# Side-chain replacements in a nanobody against a Clostridium TIGR04540 family protein

A surface that mixes glutamates with aromatic and aliphatic side chains sets a binder two tasks: covering the nonpolar groups, and leaving the neighbouring charges either solvated or paired. The helices and loops of this site on a TIGR04540 family protein from Clostridium pose that problem for a nanobody (VHH). All structures and binding outcomes described here are computed, and none comes from an experiment.

Target sequence, possibly a single domain of the protein: MRAKYKNPKDLGISLKDLVDLYQDNLMEFDHLEEKVTKIVEASKEIFYKNGKIATKIADILEPERIEIINGILAEK

Starting nanobody: QVQLQESGGGLVQAGGSLRLSCAASGRNLNFHAMGWFRQAPGKEREFVTAIRLGSGSTNYADSVKGRFTISRDNAKNTAYLQMNSLKPEDTAVYYCAGTWSRRVRSAERYAYWGQGTQVTVSS

Backbone model:
């Protein structure tokens, strides 16, 4: 897993895989929260477009994973 | 899609007890926390209690501390609210909700909500 991503597709897939690990009970919430927070912060410029999750990333994540990520990032 | 369903509401005399249940159903949803909120007529929805599903740690509004107990059964995806020493002031619609936010007291952080169950405490 990279600390920073250049490619929206790679970022989206990495976030999807982290959320799926959590939902499959293979990762604890605190660990998911830490990794999502760090990855998004390091790659803000490709994660957000116009104050929203970039469309390509949102399409990869789909609504349910977006809800989880939004819940995590709301503190930030 | 996640669905939350409350049950166990009803009419009870002051000093009585009720046990509410909230069953979560739907594919692949592990909330960070489940919580109970309540809304009396003409009032804003208020936080009652929450439990973090992983750790089991609990959070209570001051108004219910010592009288209400939240618990969970992760195998059944169900949260429970035992309400003892009920007062007329506890009369409200009680809502179950689920969140992935650490801010378990903040209703705006809860992504999924049940339909509510009425609790009425007569004097």
């Amino acid at each position: 897993m990279r600390a920073k991503y250049k490619n929206p597709k790679d970022l989206g897939i990495s976030l999807k895989d982290l959320v799926d690990l959590y939902q499959d009970n293979l990762m604890e919430f605190d660990h998911l929260e830490e990794k999502v927070t760090k990855i998004v912060e390091a790659s803000k410029e490709i994660f957000y477009k116009n104050g929203k999750i970039a469309t390509k990333i949102a399409d990869i994540l789909e609504p349910e994973r977006i809800e989880i990520i939004n819940g995590i990032l709301a503190e930030k | 899609q996640v669905q939350l369903q409350e049950s166990g509401g009803g009419l009870v005399q002051a000093g009585g007890s009720l046990r509410l249940s909230c069953a979560a159903s739907g594919r692949n949803l592990n909330f960070h926390a489940m919580g109970w909120f309540r809304q009396a007529p003409g009032k804003e929805r208020e936080f009652v209690t929450a439990i973090r599903l992983g750790s089991g740690s609990t959070n209570y509004a001051d108004s219910v501390k010592g009288r209400f107990t939240i618990s969970r059964d992760n195998a059944k995806n169900t949260a429970y609210l035992q309400m003892n020493s009920l007062k007329p002031e506890d009369t409200a619609v009680y809502y179950c909700a689920g969140t992935w936010s650490r801010r378990v007291r903040s209703a705006e952080r809860y992504a999924y909500w049940g339909q509510g169950t009425q609790v009425t405490v007569s004097s």

Numbering runs sequentially along each chain and follows no antibody scheme. Target residues are labelled as such, and all others belong to the nanobody.

The starting model places CDR1 against target Y22, Q23, N25 and F29, while the backbone of Q1 hydrogen-bonds to target E64. In CDR3, W100 lies on a partly nonpolar helical surface, R102 and R103 form salt bridges with target E33 and E75, and R109 rests on target A74. Each step modifies the running best, initially this design, and is compared with it.

## Step 1: H32Q

H32 in CDR1, whose ring rests against target F29, becomes glutamine. Predicted affinity decreases, and the variant cannot be placed reliably on the target. Glutamine keeps some of histidine's hydrogen-bonding ability but has no ring, which may be what a phenylalanine neighbour requires.

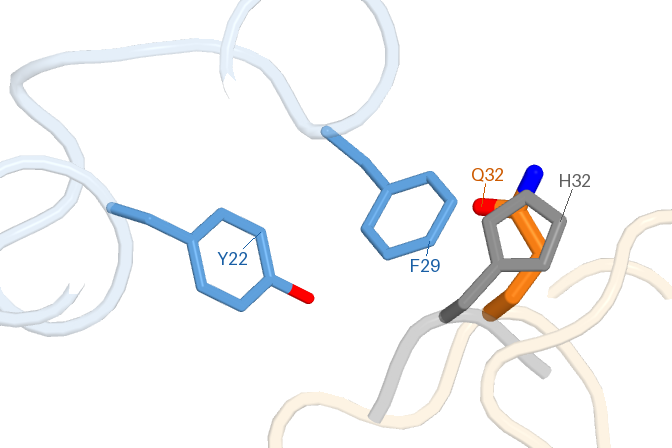
H32Q with target Y22 and F29, showing the old side chain in gray, the new one in orange and target residues in blue. Here and below, any dashes link polar atoms that lie close in one sampled model; a bond that most other predictions lack is treated as absent in the text.

## Step 2: A111R

Arginine replaces A111, a CDR3 residue that just grazes target E67. The change is predicted to be harmful. No dependable binding geometry emerges, so there is no evidence of a salt bridge to the glutamate. The long side chain may simply lack room.

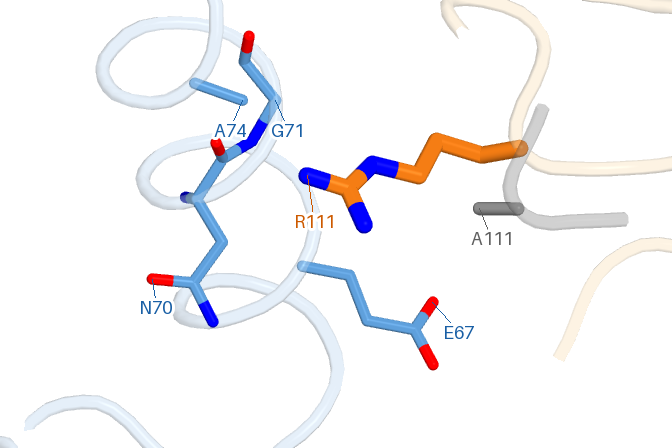
A111R with target E67, N70, G71 and A74.

## Step 3: N30E, F31W, H32S and W100N

Three consecutive CDR1 residues change along with one in CDR3. N30 lies against target Y22 and hydrogen-bonds with target Y22, Q23 and N25; F31 brushes target Y22; H32 contacts target F29; and W100 covers target F29, E67 and I68. Together the replacements lower predicted affinity and leave the pose uncertain. Losing two contacting rings and a polar network at once is a plausible cause, though no single replacement can be blamed.

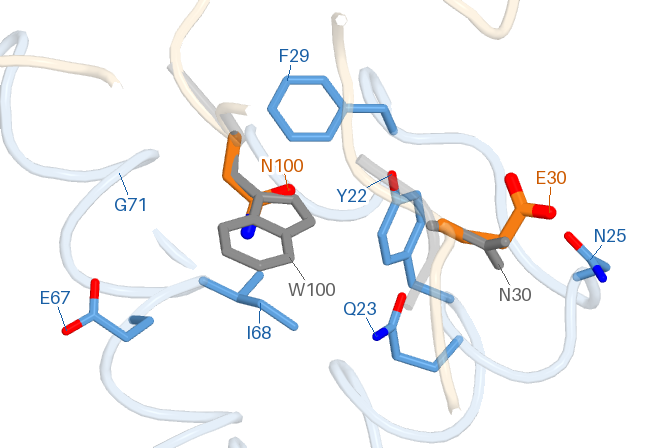
W100N and N30E overlaid on the earlier pose, with target Y22, Q23, N25, F29, E67 and I68.

## Step 4: F31V

F31, which has only marginal contact with target Y22, is shortened to valine. This is predicted to be harmful, and the complex is no longer well defined. So faint a contact hardly explains the result; the phenyl ring may instead support the shape of CDR1.

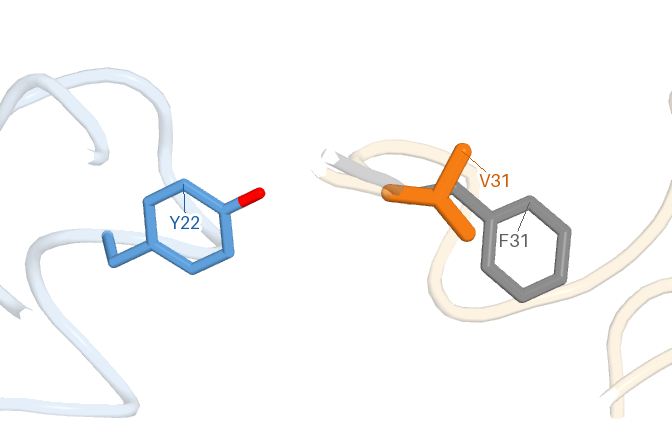
F31V with target Y22.

## Step 5: N30M, F31Y, R109G and Y112F

In CDR1, methionine replaces N30, the hydrogen-bonding partner of target Y22, Q23 and N25, and F31 gains a hydroxyl near target Y22. In CDR3, R109 gives up the side chain resting on target A74, and Y112 loses its hydroxyl at the fringe of target E64 and E67. Predicted affinity falls, with no trustworthy placement of the nanobody. Methionine cannot reproduce the amide's hydrogen bonds, but the other replacements could equally contribute.

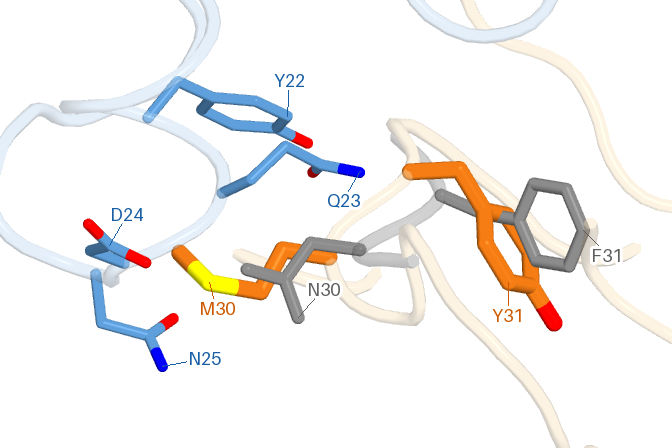
N30M and F31Y overlaid on the earlier pose, with target Y22, Q23, D24 and N25.

## Step 6: F31L

Leucine is tried in place of F31, at the edge of target Y22. The variant is predicted to bind less well, and its orientation is unresolved. Leucine is closer than valine to phenylalanine in size, so hydrophobicity alone seems insufficient here. The flat ring itself may matter.

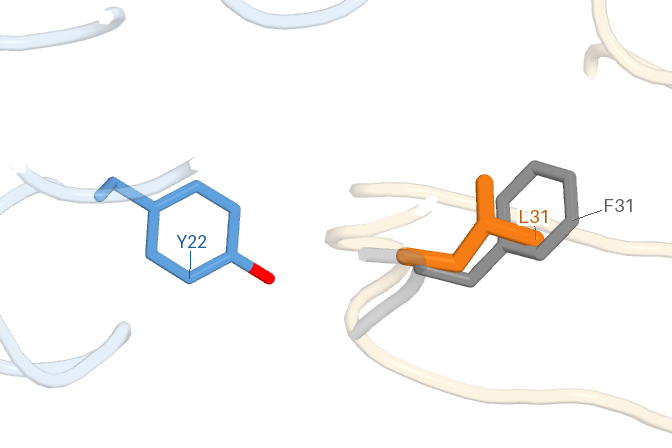
F31L overlaid on the earlier pose, with target Y22.

## Step 7: W100Y

Tyrosine replaces W100, the CDR3 residue spanning target F29, E67 and I68. A decrease in predicted affinity follows, without a reliable model of the complex. The residue remains aromatic, but its hydroxyl may be poorly accommodated on this partly nonpolar surface.

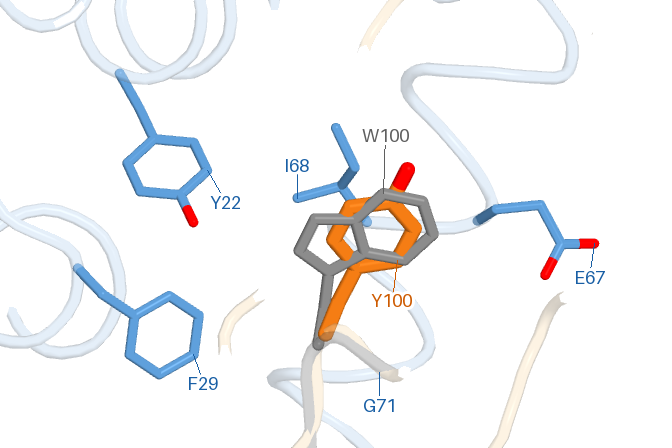
W100Y overlaid on the earlier pose, with target Y22, F29, E67, I68 and G71.

## Step 8: R103F

R103 in CDR3 lies along target E75 and forms a salt bridge with it; the replacement is phenylalanine. Predicted affinity increases greatly, and this variant becomes the running best.

F103 lies against target E75 and K76, the last residues of the chain shown. R109 gains a hydrogen bond to the backbone of target E75, while W100 loses contact with target F29 and R102 keeps its salt bridge to target E33 without the close packing. An exposed ion pair often contributes little because water competes for both charges. A ring can instead cover the methylene groups of glutamate and lysine, and it avoids placing a positive charge beside target K76, either of which could explain the gain.

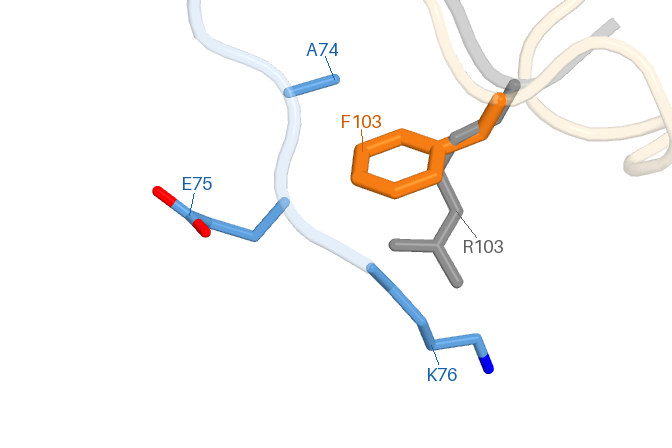
R103F with target A74, E75 and K76.

## Step 9: R27M, N30F, F103L and R109N

In the running best, R27 of CDR1 forms a salt bridge with target E64, and N30 contacts and hydrogen-bonds to target Y22. At the other end of the site, F103 covers target E75 and K76, and R109 engages target A74 and the E75 backbone. Replacing all four is predicted to be very harmful. The pose becomes uncertain, perhaps because both loops lose anchors together, and the individual effects cannot be separated.

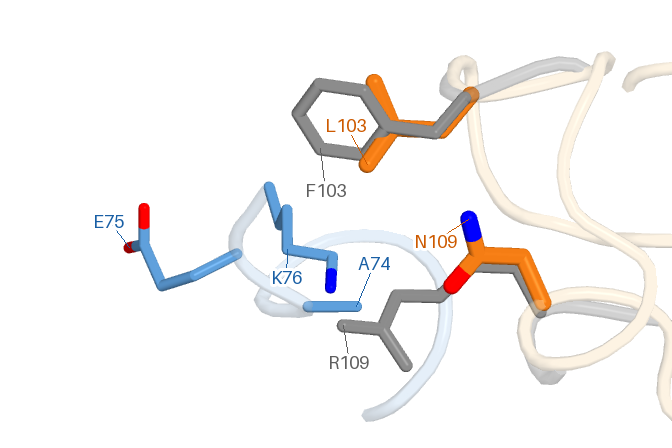
F103L and R109N overlaid on the earlier pose, with target A74, E75 and K76.

## Step 10: A33Y, S55D, F103R and A111Y

F103, lying on target E75 and K76, reverts to arginine. The other replacements affect A33 in CDR1, S55 in CDR2 and A111 in CDR3, none of which contacts the target consistently. Predicted affinity drops sharply, and no convincing complex is obtained. Undoing step 8 probably accounts for some of the loss, and tyrosines in place of small alanines could also crowd the loops.

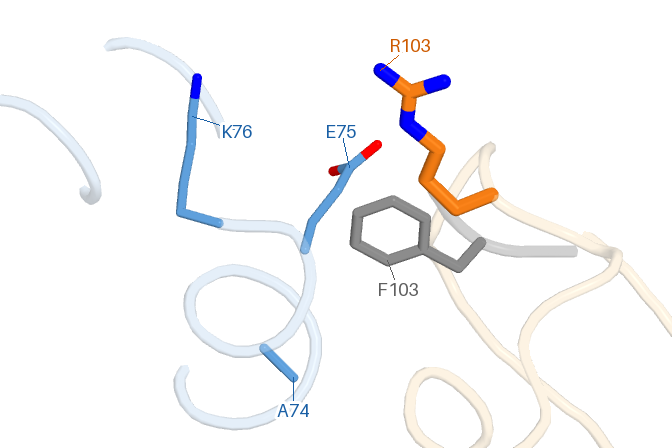
F103R with target A74, E75 and K76.

## Step 11: H32Q

Glutamine is again substituted for H32, which still rests against target F29, now with F103 present. The prediction is a large loss of affinity. As in step 1, the binding geometry is unresolved, strengthening the inference that a ring is preferred beside target F29.

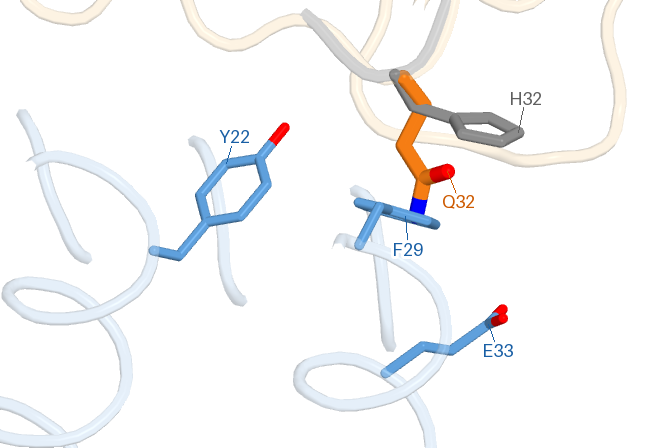
H32Q overlaid on the earlier pose, with target Y22, F29 and E33.

## Step 12: R109G

Glycine replaces R109, which touches target A74 and hydrogen-bonds to the backbone of target E75. The replacement is predicted to be harmless, with affinity essentially unchanged, and it is not carried forward. G109 makes no persistent contact with the target. The arginine's interactions therefore appear dispensable, possibly because they only just repay the cost of immobilising a flexible side chain.

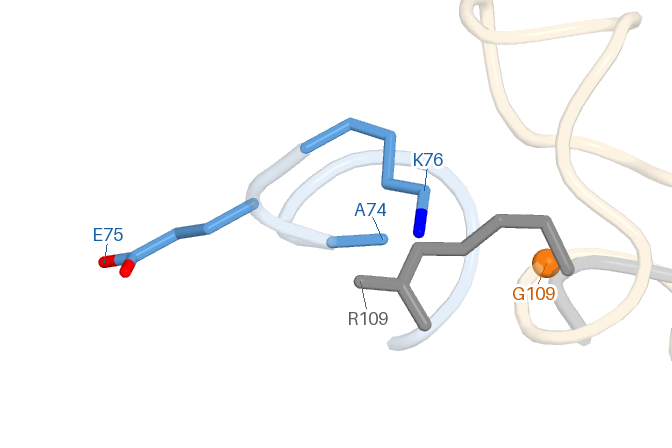
R109G with target A74, E75 and K76.

## Step 13: S101L

S101 in CDR3, in light contact with target G71, is enlarged to leucine. Predicted affinity decreases steeply, and the nanobody has no well-supported position. Glycine lets a partner approach the helix backbone closely, so a branched side chain here may push the loop away.

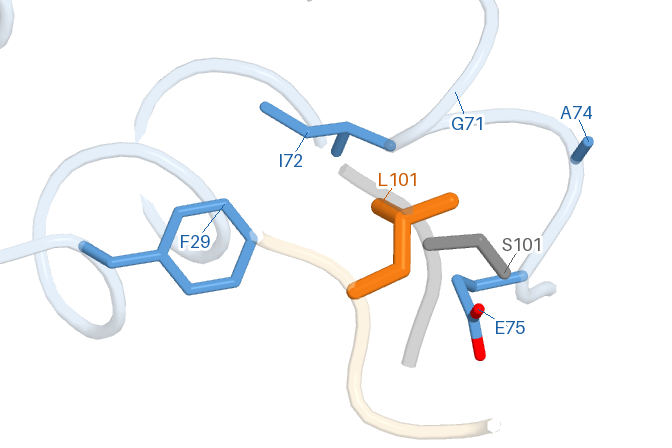
S101L with target F29, G71, I72, A74 and E75.

## Step 14: N30Y, W100L, S101A and Y112L

These replacements remove the amide of N30 at target Y22, the indole of W100 on target E67 and I68, and the hydroxyl of S101 near target G71. They also remove the phenol of Y112, which in the running best lies against target E67 and hydrogen-bonds to it. The combination is predicted to be strongly harmful and yields no reliable pose. Lost hydrogen bonds and lost aromatic surface are both possible causes.

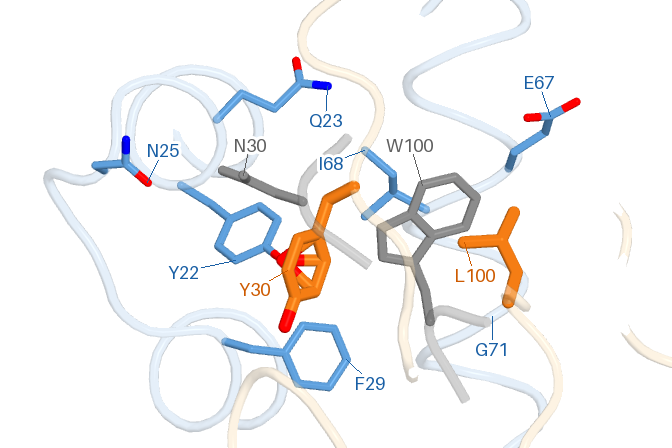
N30Y and W100L with target Y22, Q23, N25, F29, E67 and I68.

## Step 15: R27E, F31P, S101N and R102N

R27 and R102, which form salt bridges with target E64 and E33 respectively, become glutamate and asparagine. Proline replaces F31 beside target Y22, and asparagine replaces S101 beside target G71. There is a large decrease in predicted affinity, and the modelled complex is doubtful. Neither salt bridge can survive, and E27 would be expected to repel target E64, although loop distortion or crowding could matter as much.

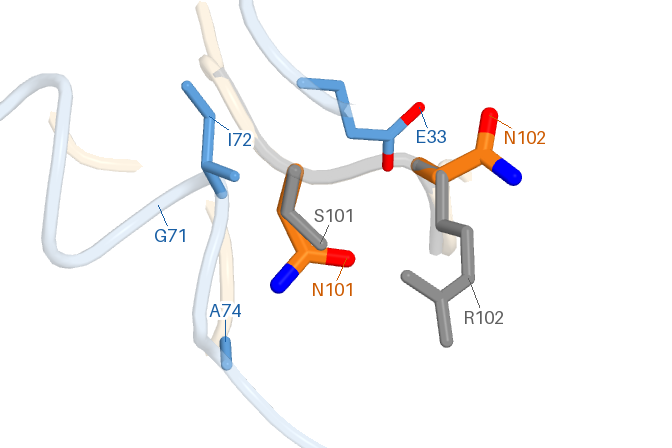
R102N and S101N overlaid on the earlier pose, with target E33, G71, I72 and A74.

## Step 16: W100Y

W100, now contacting target E67 and I68, is changed to tyrosine in the F103 background. Predicted affinity is much lower, and the interface cannot be modelled with confidence. Since W100 has already lost its contact with target F29, that contact is unlikely to explain the preference. A poorly placed hydroxyl remains a candidate.

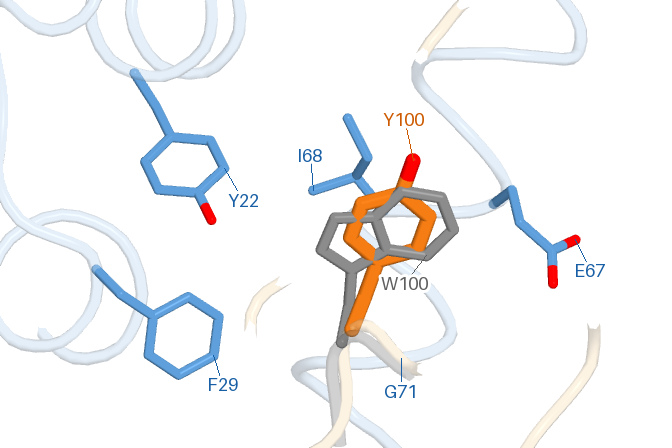
W100Y with target Y22, F29, E67, I68 and G71.

## Step 17: F31N

Asparagine takes the place of F31, which still only skims target Y22. This is predicted to be very harmful, leaving the pose undetermined. Valine, leucine and asparagine have each lowered predicted affinity on their own, consistent with a role for the phenyl ring in organising CDR1.

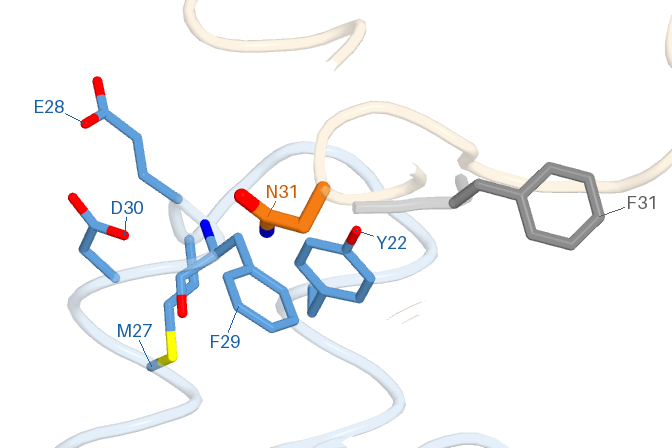
F31N overlaid on the earlier pose, with target Y22, M27, E28, F29 and D30.

## Step 18: S55D, W100F, R109M and Y112N

S55 in CDR2 has no regular contact with the target. In CDR3, W100 covers target E67 and I68, R109 engages target A74 and the E75 backbone, and Y112 both lies against and hydrogen-bonds to target E67. Replacing them together is predicted to be helpful, and the variant becomes the running best.

F100 retains the contacts with target E67 and I68. M109 stays on target A74 without the hydrogen bond, N112 keeps a hydrogen bond to target E67 without the packing, and D55 remains out of contact. N28 in CDR1 gains a hydrogen bond to target E67 and contact with target I68, perhaps because the smaller residues at 100 and 112 make room. The presence of phenylalanine here fits the idea that tyrosine's hydroxyl was the difficulty, but no replacement can be credited individually.

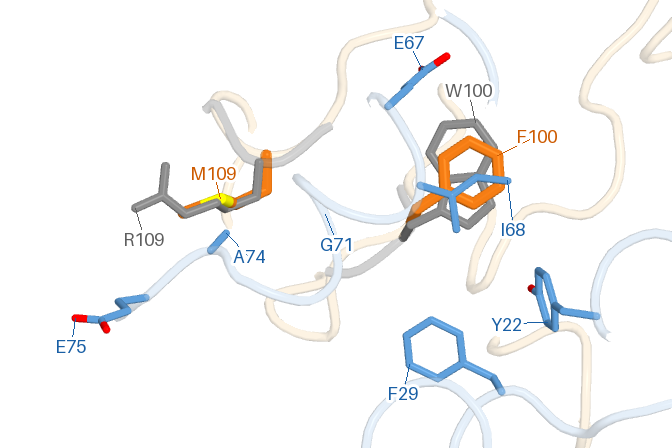
W100F and R109M with target Y22, F29, E67, I68, G71, A74 and E75.

## Step 19: L29S

Serine replaces L29, a CDR1 residue with no lasting target contact. Predicted affinity increases, and the replacement is kept. S29 likewise stays clear of the target, and the hydrogen bond from N30 to the backbone of target Y22 is lost. The contacts do not explain the improvement; an altered loop conformation is one possibility.

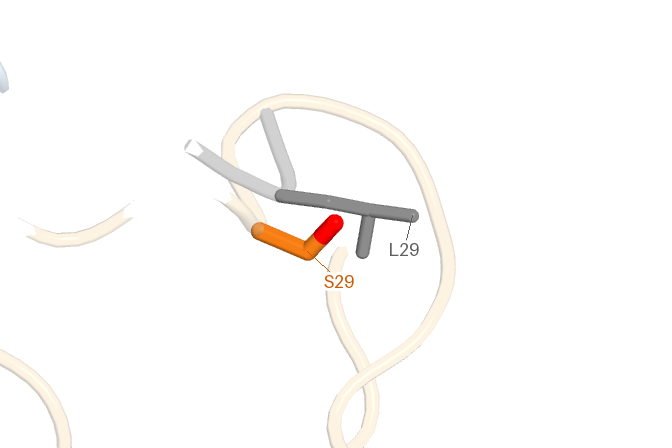
L29S, with no target residue near enough to be drawn.

## The resulting design

The best design overall carries L29S, S55D, W100F, R103F, R109M and Y112N. Its predicted affinity is far above that of the starting nanobody, and its interface is modelled with confidence.

Final sequence: QVQLQESGGGLVQAGGSLRLSCAASGRNSNFHAMGWFRQAPGKEREFVTAIRLGDGSTNYADSVKGRFTISRDNAKNTAYLQMNSLKPEDTAVYYCAGTFSRFVRSAEMYANWGQGTQVTVSS

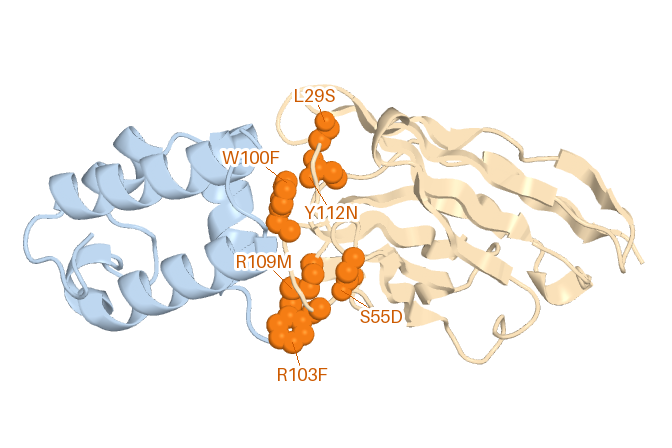
The final complex, with the target in pale blue, the nanobody in pale orange and side chains that differ from the start as orange spheres.

## What the predictions favor against this target

At the end of the target chain, the predictions favor phenylalanine over arginine at CDR3 position 103, covering target E75 and K76. This is the largest gain traceable to a single replacement. In the final model, target K76 also receives a hydrogen bond from S106, a salt bridge from E108 and contact from M109, although step 12 suggests that position 109 is permissive.

Along the preceding helix, the favored arrangement has tryptophan or phenylalanine at 100 over target E67 and I68, with a small serine at 101 against target G71. N28 and N112 provide amides that hydrogen-bond to target E67, and N28 also reaches target Q23, E64 and I68. R27 and R102 pair with target E64 and E33, but neither arginine is tested alone.

In CDR1, the predictions favor histidine at 32 against target F29, phenylalanine at 31 despite its slight contact, and serine over leucine at 29. N30 stays against target Y22, hydrogen-bonding through its own backbone, and is only ever replaced alongside other residues.

The replacements to avoid, on these predictions, are tyrosine at 100, leucine at 101, arginine at 111, glutamine at 32 and nonaromatic residues at 31. A nearby target glutamate is not in itself a reason to choose arginine.